# Designing a minibinder against TsaE

The target is tRNA threonylcarbamoyladenosine biosynthesis protein TsaE from Bacteroidota.

Target sequence: MKTFKQISLQEMPLVAKEILALFPTAKVFLLQGNLGAGKTTLTQNFCKLLNVIDTAASPTYSIVNEYKTAQGNSVFHLDLYRLKNVEEALNAGVEEVLFSGCYCFVEWFEIAEDLLPENCAIIEIEKAESDTRNIVVRSF

Starting binder: PSEEERERLERLAQIAIRMFDRIIEANGGSYRLRMRDGRFVELEVDAPPHAARQMRRLFRLFAELQ

Computed backbone of the complex, before any changes:
Amino acid sequence: MKTFKQISLQEMPLVAKEILALFPTAKVFLLQGNLGAGKTTLTQNFCKLLNVIDTAASPTYSIVNEYKTAQGNSVFHLDLYRLKNVEEALNAGVEEVLFSGCYCFVEWFEIAEDLLPENCAIIEIEKAESDTRNIVVRSF
Amino acid sequence: PSEEERERLERLAQIAIRMFDRIIEANGGSYRLRMRDGRFVELEVDAPPHAARQMRRLFRLFAELQ
Repeated sequence: MKTFKQISLQEMPLVAKEILALFPTAKVFLLQGNLGAGKTTLTQNFCKLLNVIDTAASPTYSIVNEYKTAQGNSVFHLDLYRLKNVEEALNAGVEEVLFSGCYCFVEWFEIAEDLLPENCAIIEIEKAESDTRNIVVRSF
Repeated sequence: PSEEERERLERLAQIAIRMFDRIIEANGGSYRLRMRDGRFVELEVDAPPHAARQMRRLFRLFAELQ
């Protein structure tokens, strides 16, 4: 478990880099936090570190977003907020993506918790004072 | 059952089998899945306790979806 206290927006890139270094074998990162906590900002920092290029701006699903890296690999962003049940996740291809071996950043993962592979990491983000964030990362 | 329902049951079965195969590949062991008319009837698993619990939980999940 690692805790980052009172992290500014400008510090987010370094925190994202440290998280990847702390979990070098993890591919699935579960993002937990209230709306507006900074999950999207953190995801953008991960994408930058992974060399995502904006040429694949046409995602295949509103729930599953696929981005290409400069190396030709995929990075996935999954937003499961609108799913009603686990069958909808299966029909959207969530299981296949989670087991693809590609980096996956998953928001609102709880509906699909039973579909998660081994060795996931969870990132908990909370607002703190003065527009900072407290971030906790641990094995899931 | 309709053609649509048969296709749904086959899709769910394929997903479940893929997940079971991955769990066994990662943890060792074996399993036997018995099906009737595209629906799950019984799961027998011989694997480390953690893997076996995961497979039984998934079996129940997919059985409930059918």

All structures, and all verdicts on whether a swap strengthens, weakens or maintains binding, are computed rather than measured.

## 1. Binder position 19

With asparagine in place of Met19, the predicted effect is negative. This first-helix methionine rests against the target's Glu95, and the mutant cannot be placed reliably on the target. A shorter, polar side chain probably fills the space poorly.

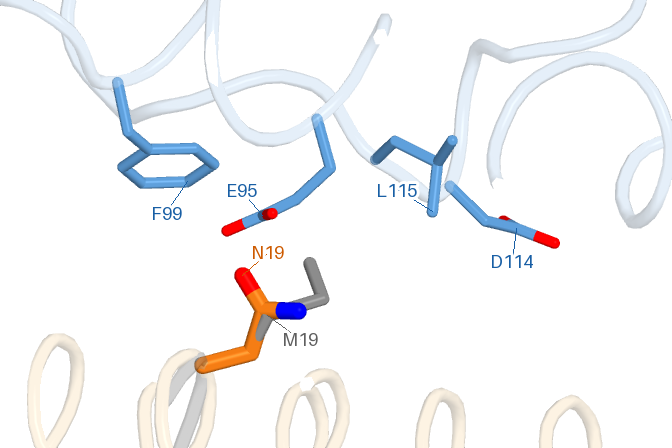
Asparagine (orange) in place of Met19 (gray), overlaid on the earlier pose, with target Glu95, Phe99, Asp114 and Leu115 (blue). Here and below, any dashes link polar atoms that lie close in one sampled model; the description keeps to bonds found in a majority of the models.

## 2. Binder positions 22 and 61

Serine in place of Arg22 and tyrosine in place of Leu61 are expected to hurt badly. Arg22 pairs with the target's Glu95 and leans on its Phe99, while Leu61, in the second helix, covers its Val86. No dependable binding arrangement emerges, and either the lost charge or the added bulk could be responsible.

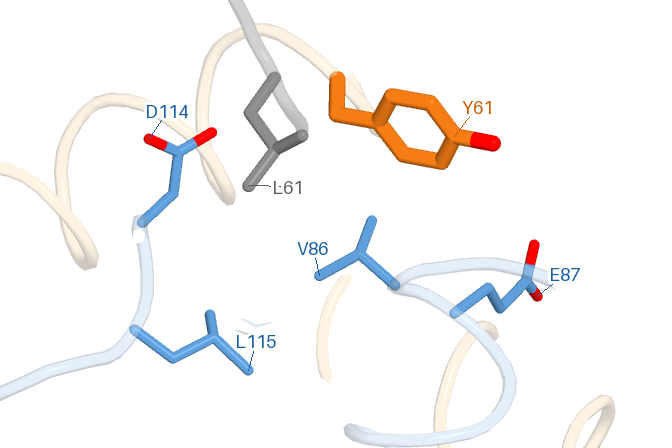
Tyrosine in place of Leu61, overlaid on the earlier pose, with target Val86, Glu87, Asp114 and Leu115.

## 3. Binder positions 8, 15, 18 and 22

This mutant has lysine in place of Arg8, alanine in place of Ile15, histidine in place of Arg18 and leucine in place of Arg22. The predicted effect is strongly negative. The original arginines form salt bridges to the target's Glu87 and Glu95, and Ile15 meets its Leu90 and Glu95. The new contacts are uncertain, but less positive charge plausibly suits this acidic surface poorly.

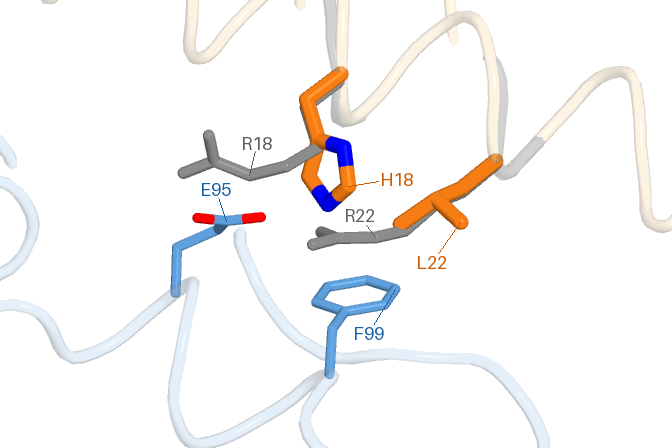
Leucine in place of Arg22 and histidine in place of Arg18, overlaid on the earlier pose, with target Glu95 and Phe99.

## 4. Binder position 57

Valine in place of Arg57 is expected to hurt considerably. The arginine only grazes the target's Asp114, yet the mutant has no convincing docked position. That faint contact does not explain so large a loss, though valine's branched side chain might unsettle the second helix.

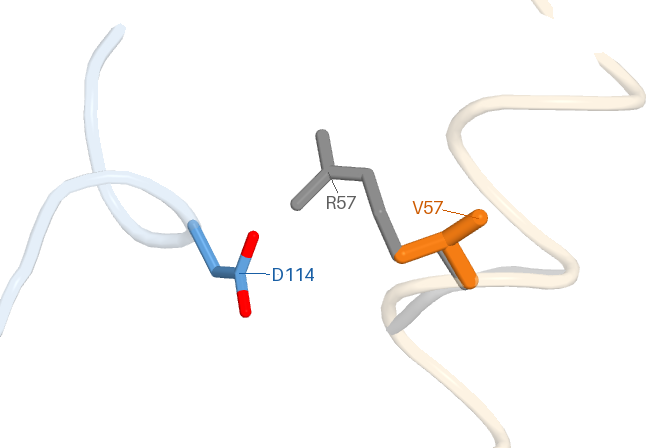
Valine in place of Arg57, overlaid on the earlier pose, with target Asp114.

## 5. Binder positions 52 and 54

Arginine in place of both Ala52 and Gln54 is expected to help, and this mutant becomes the working design. Gln54 only brushes the target's Leu116 and Glu118, whereas the longer Arg54 hydrogen-bonds to the Leu116 backbone. Position 52 has no lasting contact either way, but its share of the gain is not tested separately.

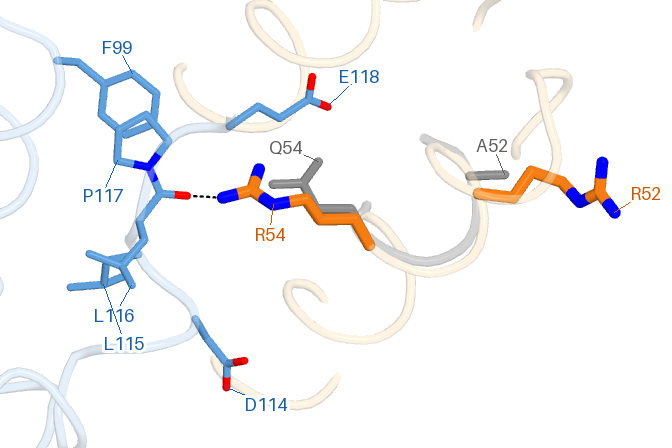
Arginine in place of Gln54 and Ala52, with target Phe99 and Asp114 through Glu118.

## 6. Binder position 19

Phenylalanine in place of Met19 has a positive predicted effect and is kept. The ring retains methionine's contacts with the target's Glu95 and Leu115 and also reaches its Phe99. Fuller coverage of this hydrophobic patch is the likely benefit.

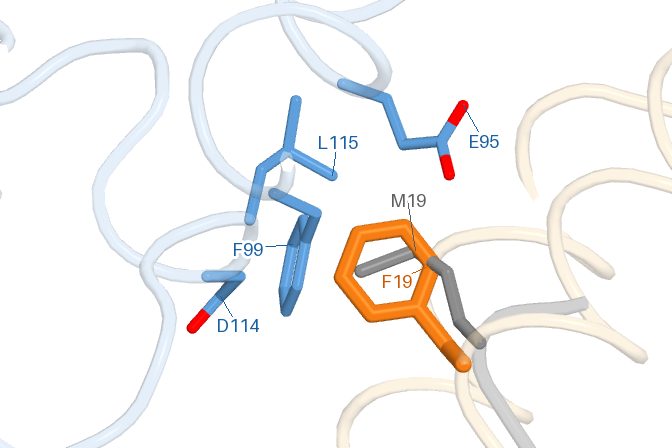
Phenylalanine in place of Met19, with target Glu95, Phe99, Asp114 and Leu115.

## 7. Binder positions 15, 22, 61 and 65

The swaps are valine in place of Ile15, lysine in place of Arg22, and isoleucine in place of both Leu61 and Leu65. Together they are expected to hurt greatly. The first two original residues engage the target's Leu90, Glu95 and Phe99, and the leucines cover its Val86 and Glu87. Although each swap preserves chemical class, the mutant's placement becomes unreliable, suggesting that side-chain shape matters too.

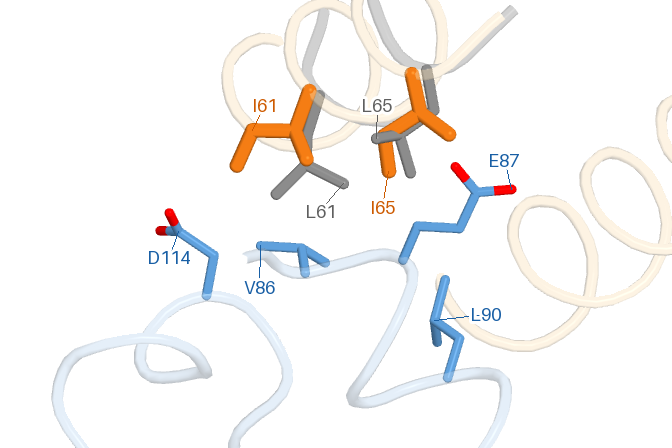
Isoleucine in place of Leu65 and Leu61, with target Val86, Glu87, Leu90 and Asp114.

## 8. Binder position 8

For alanine in place of Arg8, the predicted effect is sharply negative. Alanine cannot replace the salt bridge to the target's Glu87. Ile15 also loses touch with target Glu95, and Phe62 with target Leu90, so the arginine may help seat both helices.

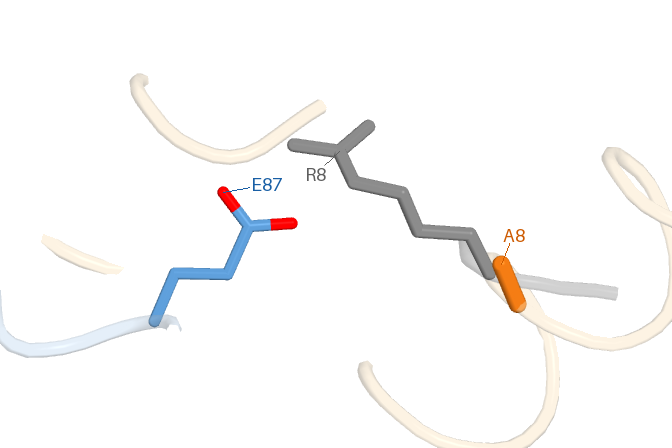
Alanine in place of Arg8, with target Glu87.

## 9. Binder position 56

Phenylalanine in place of Arg56 is predicted to be roughly neutral, and the working design keeps its arginine. Neither side chain makes a stable target contact from this second-helix position, which probably explains the tolerance.

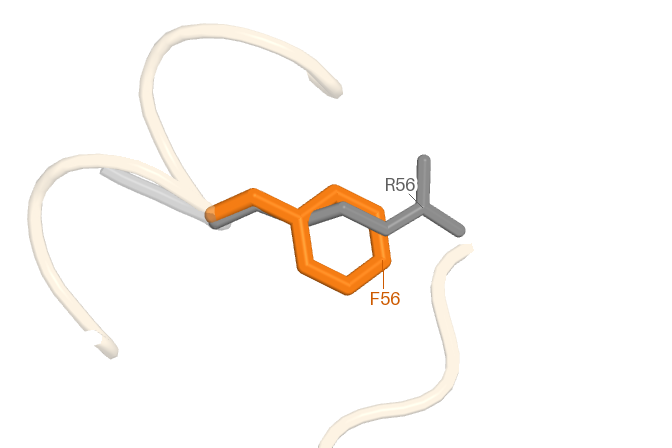
Phenylalanine in place of Arg56, with no target residue near enough to draw.

## 10. Binder positions 1, 16, 19 and 26

This mutant has methionine in place of Pro1, glycine in place of Ala16, isoleucine in place of Phe19 and glutamine in place of Ala26. The predicted effect is positive, and all four carry forward. Ile19 keeps the target's Glu95 but gives up its Phe99 and Leu115. Gln26 now skims that Phe99, while positions 1 and 16 still make no regular contact.

Elsewhere, Arg54 gains a salt bridge to target Glu95, and Arg8 and Leu12 settle against target Glu87. Ile15 and Arg18 lose their hold on target Glu95, as does Arg57 on target Asp114. The gain may come from this rearrangement, and no single swap can be credited.

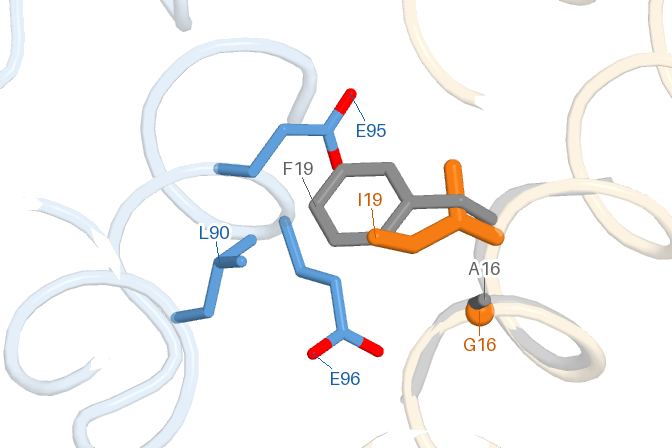
Isoleucine in place of Phe19 and glycine in place of Ala16, with the old binder overlaid on the new pose beside target Leu90, Glu95 and Glu96.

## 11. Binder positions 8, 11, 54 and 62

Lysine in place of Arg8, glutamate in place of Arg11, tyrosine in place of Arg54 and histidine in place of Phe62 are expected to hurt severely. The three arginines make polar contacts with the target's Glu87, Asn91 and Glu95, respectively, and Phe62 lies on its Leu90. The modelled complex is too uncertain to read, though removing positive charge and adding an acid near the target's glutamates is a plausible cause.

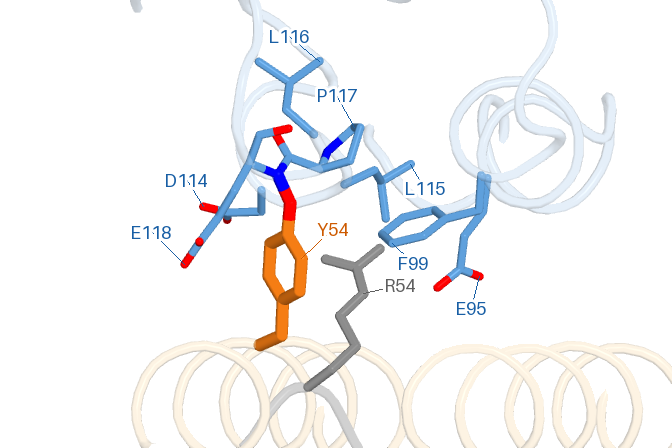
Tyrosine in place of Arg54, with target Glu95, Phe99 and Asp114 through Glu118.

## 12. Binder position 22

With phenylalanine in place of Arg22, the predicted effect is strongly negative. Arginine offers both a charge for the target's Glu95 and a packing surface for its Phe99. The mutant finds no clear binding position, perhaps because a ring can supply only the packing.

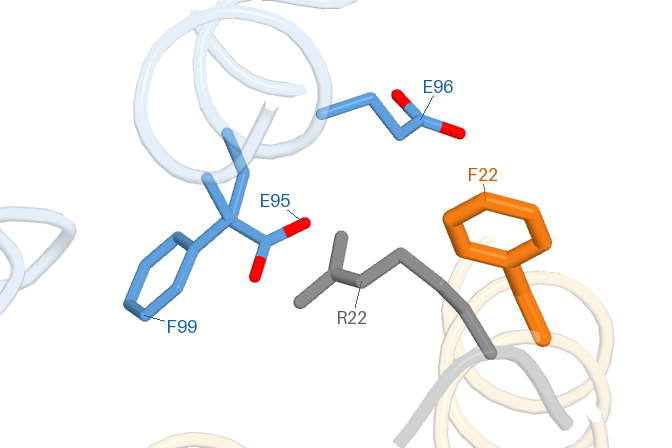
Phenylalanine in place of Arg22, with target Glu95, Glu96 and Phe99.

## 13. Binder positions 19, 27, 48 and 56

The swaps are methionine in place of Ile19, histidine in place of Asn27, alanine in place of Pro48 and phenylalanine in place of Arg56. The combination is expected to hurt. Met19 adds contact with target Leu115 and His27 hydrogen-bonds to target Glu118, while positions 48 and 56 stay unengaged. The Arg18 and Arg57 salt bridges return, but Arg54 loses the target's Glu95 and Phe99, which may outweigh those gains.

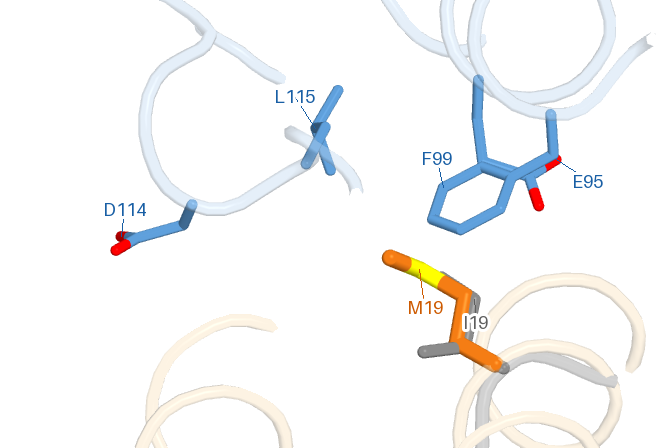
Methionine in place of Ile19, with the old binder overlaid on the new pose beside target Glu95, Phe99, Asp114 and Leu115.

## 14. Binder position 15

Tyrosine in place of Ile15 has a large negative predicted effect. It keeps contact with the target's Leu90 and adds a hydrogen bond to its Asn91. Meanwhile Leu61 meets target Asp114 and Arg54 loses its bond to the target's Leu115 backbone, suggesting that the bulkier ring shifts the binder.

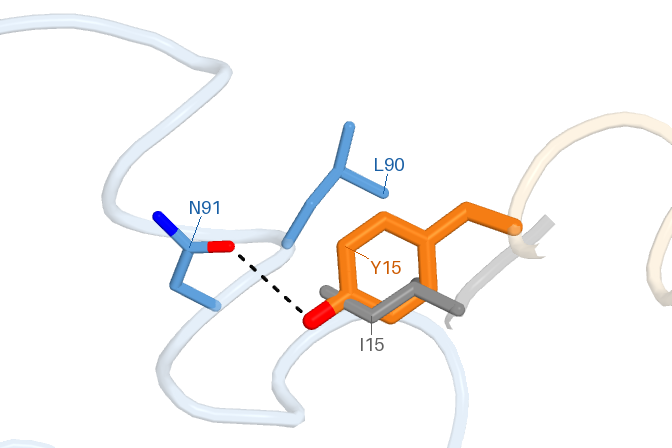
Tyrosine in place of Ile15, with target Leu90 and Asn91.

## 15. Binder position 54

Phenylalanine in place of Arg54 is expected to hurt substantially. The ring lies against the target's Phe99, Leu116 and Pro117 but cannot reproduce the salt bridge to its Glu95 or the hydrogen bond to its Leu115 backbone. Arg22 also loses its salt bridge, and hydrophobic packing apparently cannot compensate.

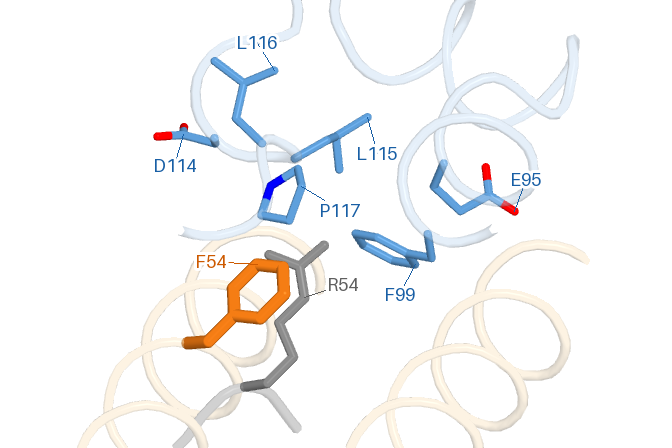
Phenylalanine in place of Arg54, with target Glu95, Phe99 and Asp114 through Pro117.

## 16. Binder position 35

For valine in place of Met35, the predicted effect is positive, and the swap joins the working design. Neither residue consistently touches the target, so contacts do not explain the gain. Valine favors β-strands and may stabilize the one it occupies here.

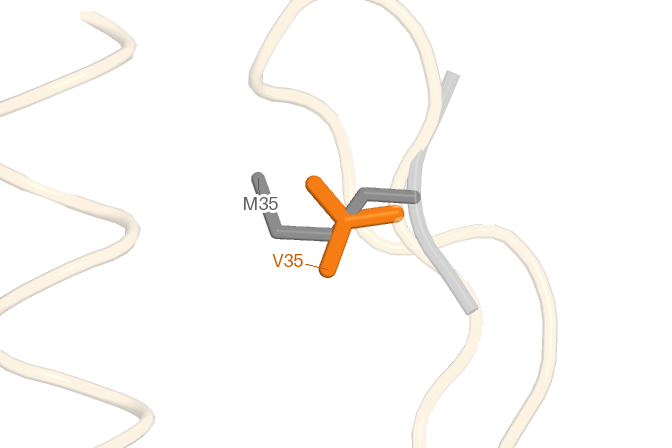
Valine in place of Met35, with no target residue near enough to draw.

## 17. Binder position 26

Leucine in place of Gln26 is expected to hurt, so glutamine stays. Glutamine lightly touches the target's Phe99, whereas leucine makes no persistent contact. That small difference leaves the cause unclear.

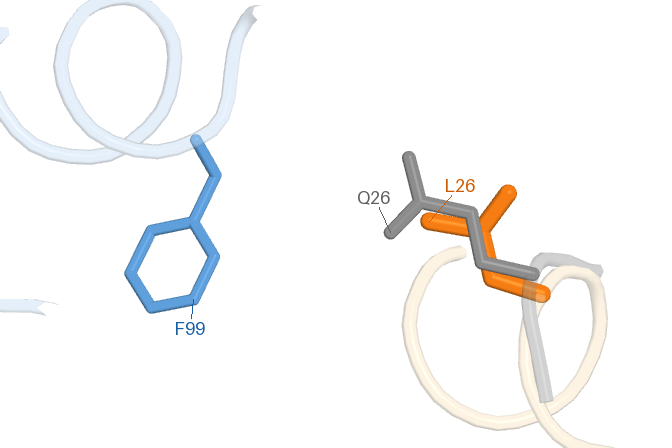
Leucine in place of Gln26, with target Phe99.

## The resulting design

The best design is mutant 16, predicted to be far better than the start. It carries Met1, Gly16, Ile19, Gln26, Val35, Arg52 and Arg54 from the retained swaps.

Final binder: MSEEERERLERLAQIGIRIFDRIIEQNGGSYRLRVRDGRFVELEVDAPPHARRRMRRLFRLFAELQ

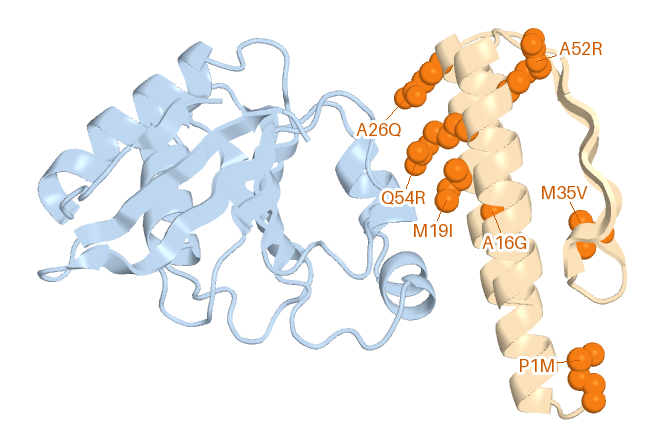
The final complex, with the target pale blue, the binder pale orange and side chains that differ from the start as orange spheres.

## What TsaE wants from a binder

The predictions favor arginines facing the target's glutamates. Binder Arg8 pairs with target Glu87, while Arg22 and Arg54 both pair with target Glu95 and rest on its Phe99. Arg54 also hydrogen-bonds to the target backbone at Leu115 and Leu116. Arg18 reaches target Glu96 in the final model, though its contribution is not isolated.

The favored hydrophobic face puts binder Ile15 and Phe62 on target Leu90, Leu61 and Leu65 on target Val86, and Leu12 against target Glu87. Position 19 appears to prefer a nonpolar side chain, and valine is favored at position 35, outside the interface.

The predictions argue against hydrophobic replacements for the arginines at 8, 22, 54 and 57, a bulky tyrosine at 15, and reshaping several interface side chains at once, even conservatively. They also disfavor gaining new contacts at the expense of Arg54's salt bridge or backbone hydrogen bonds.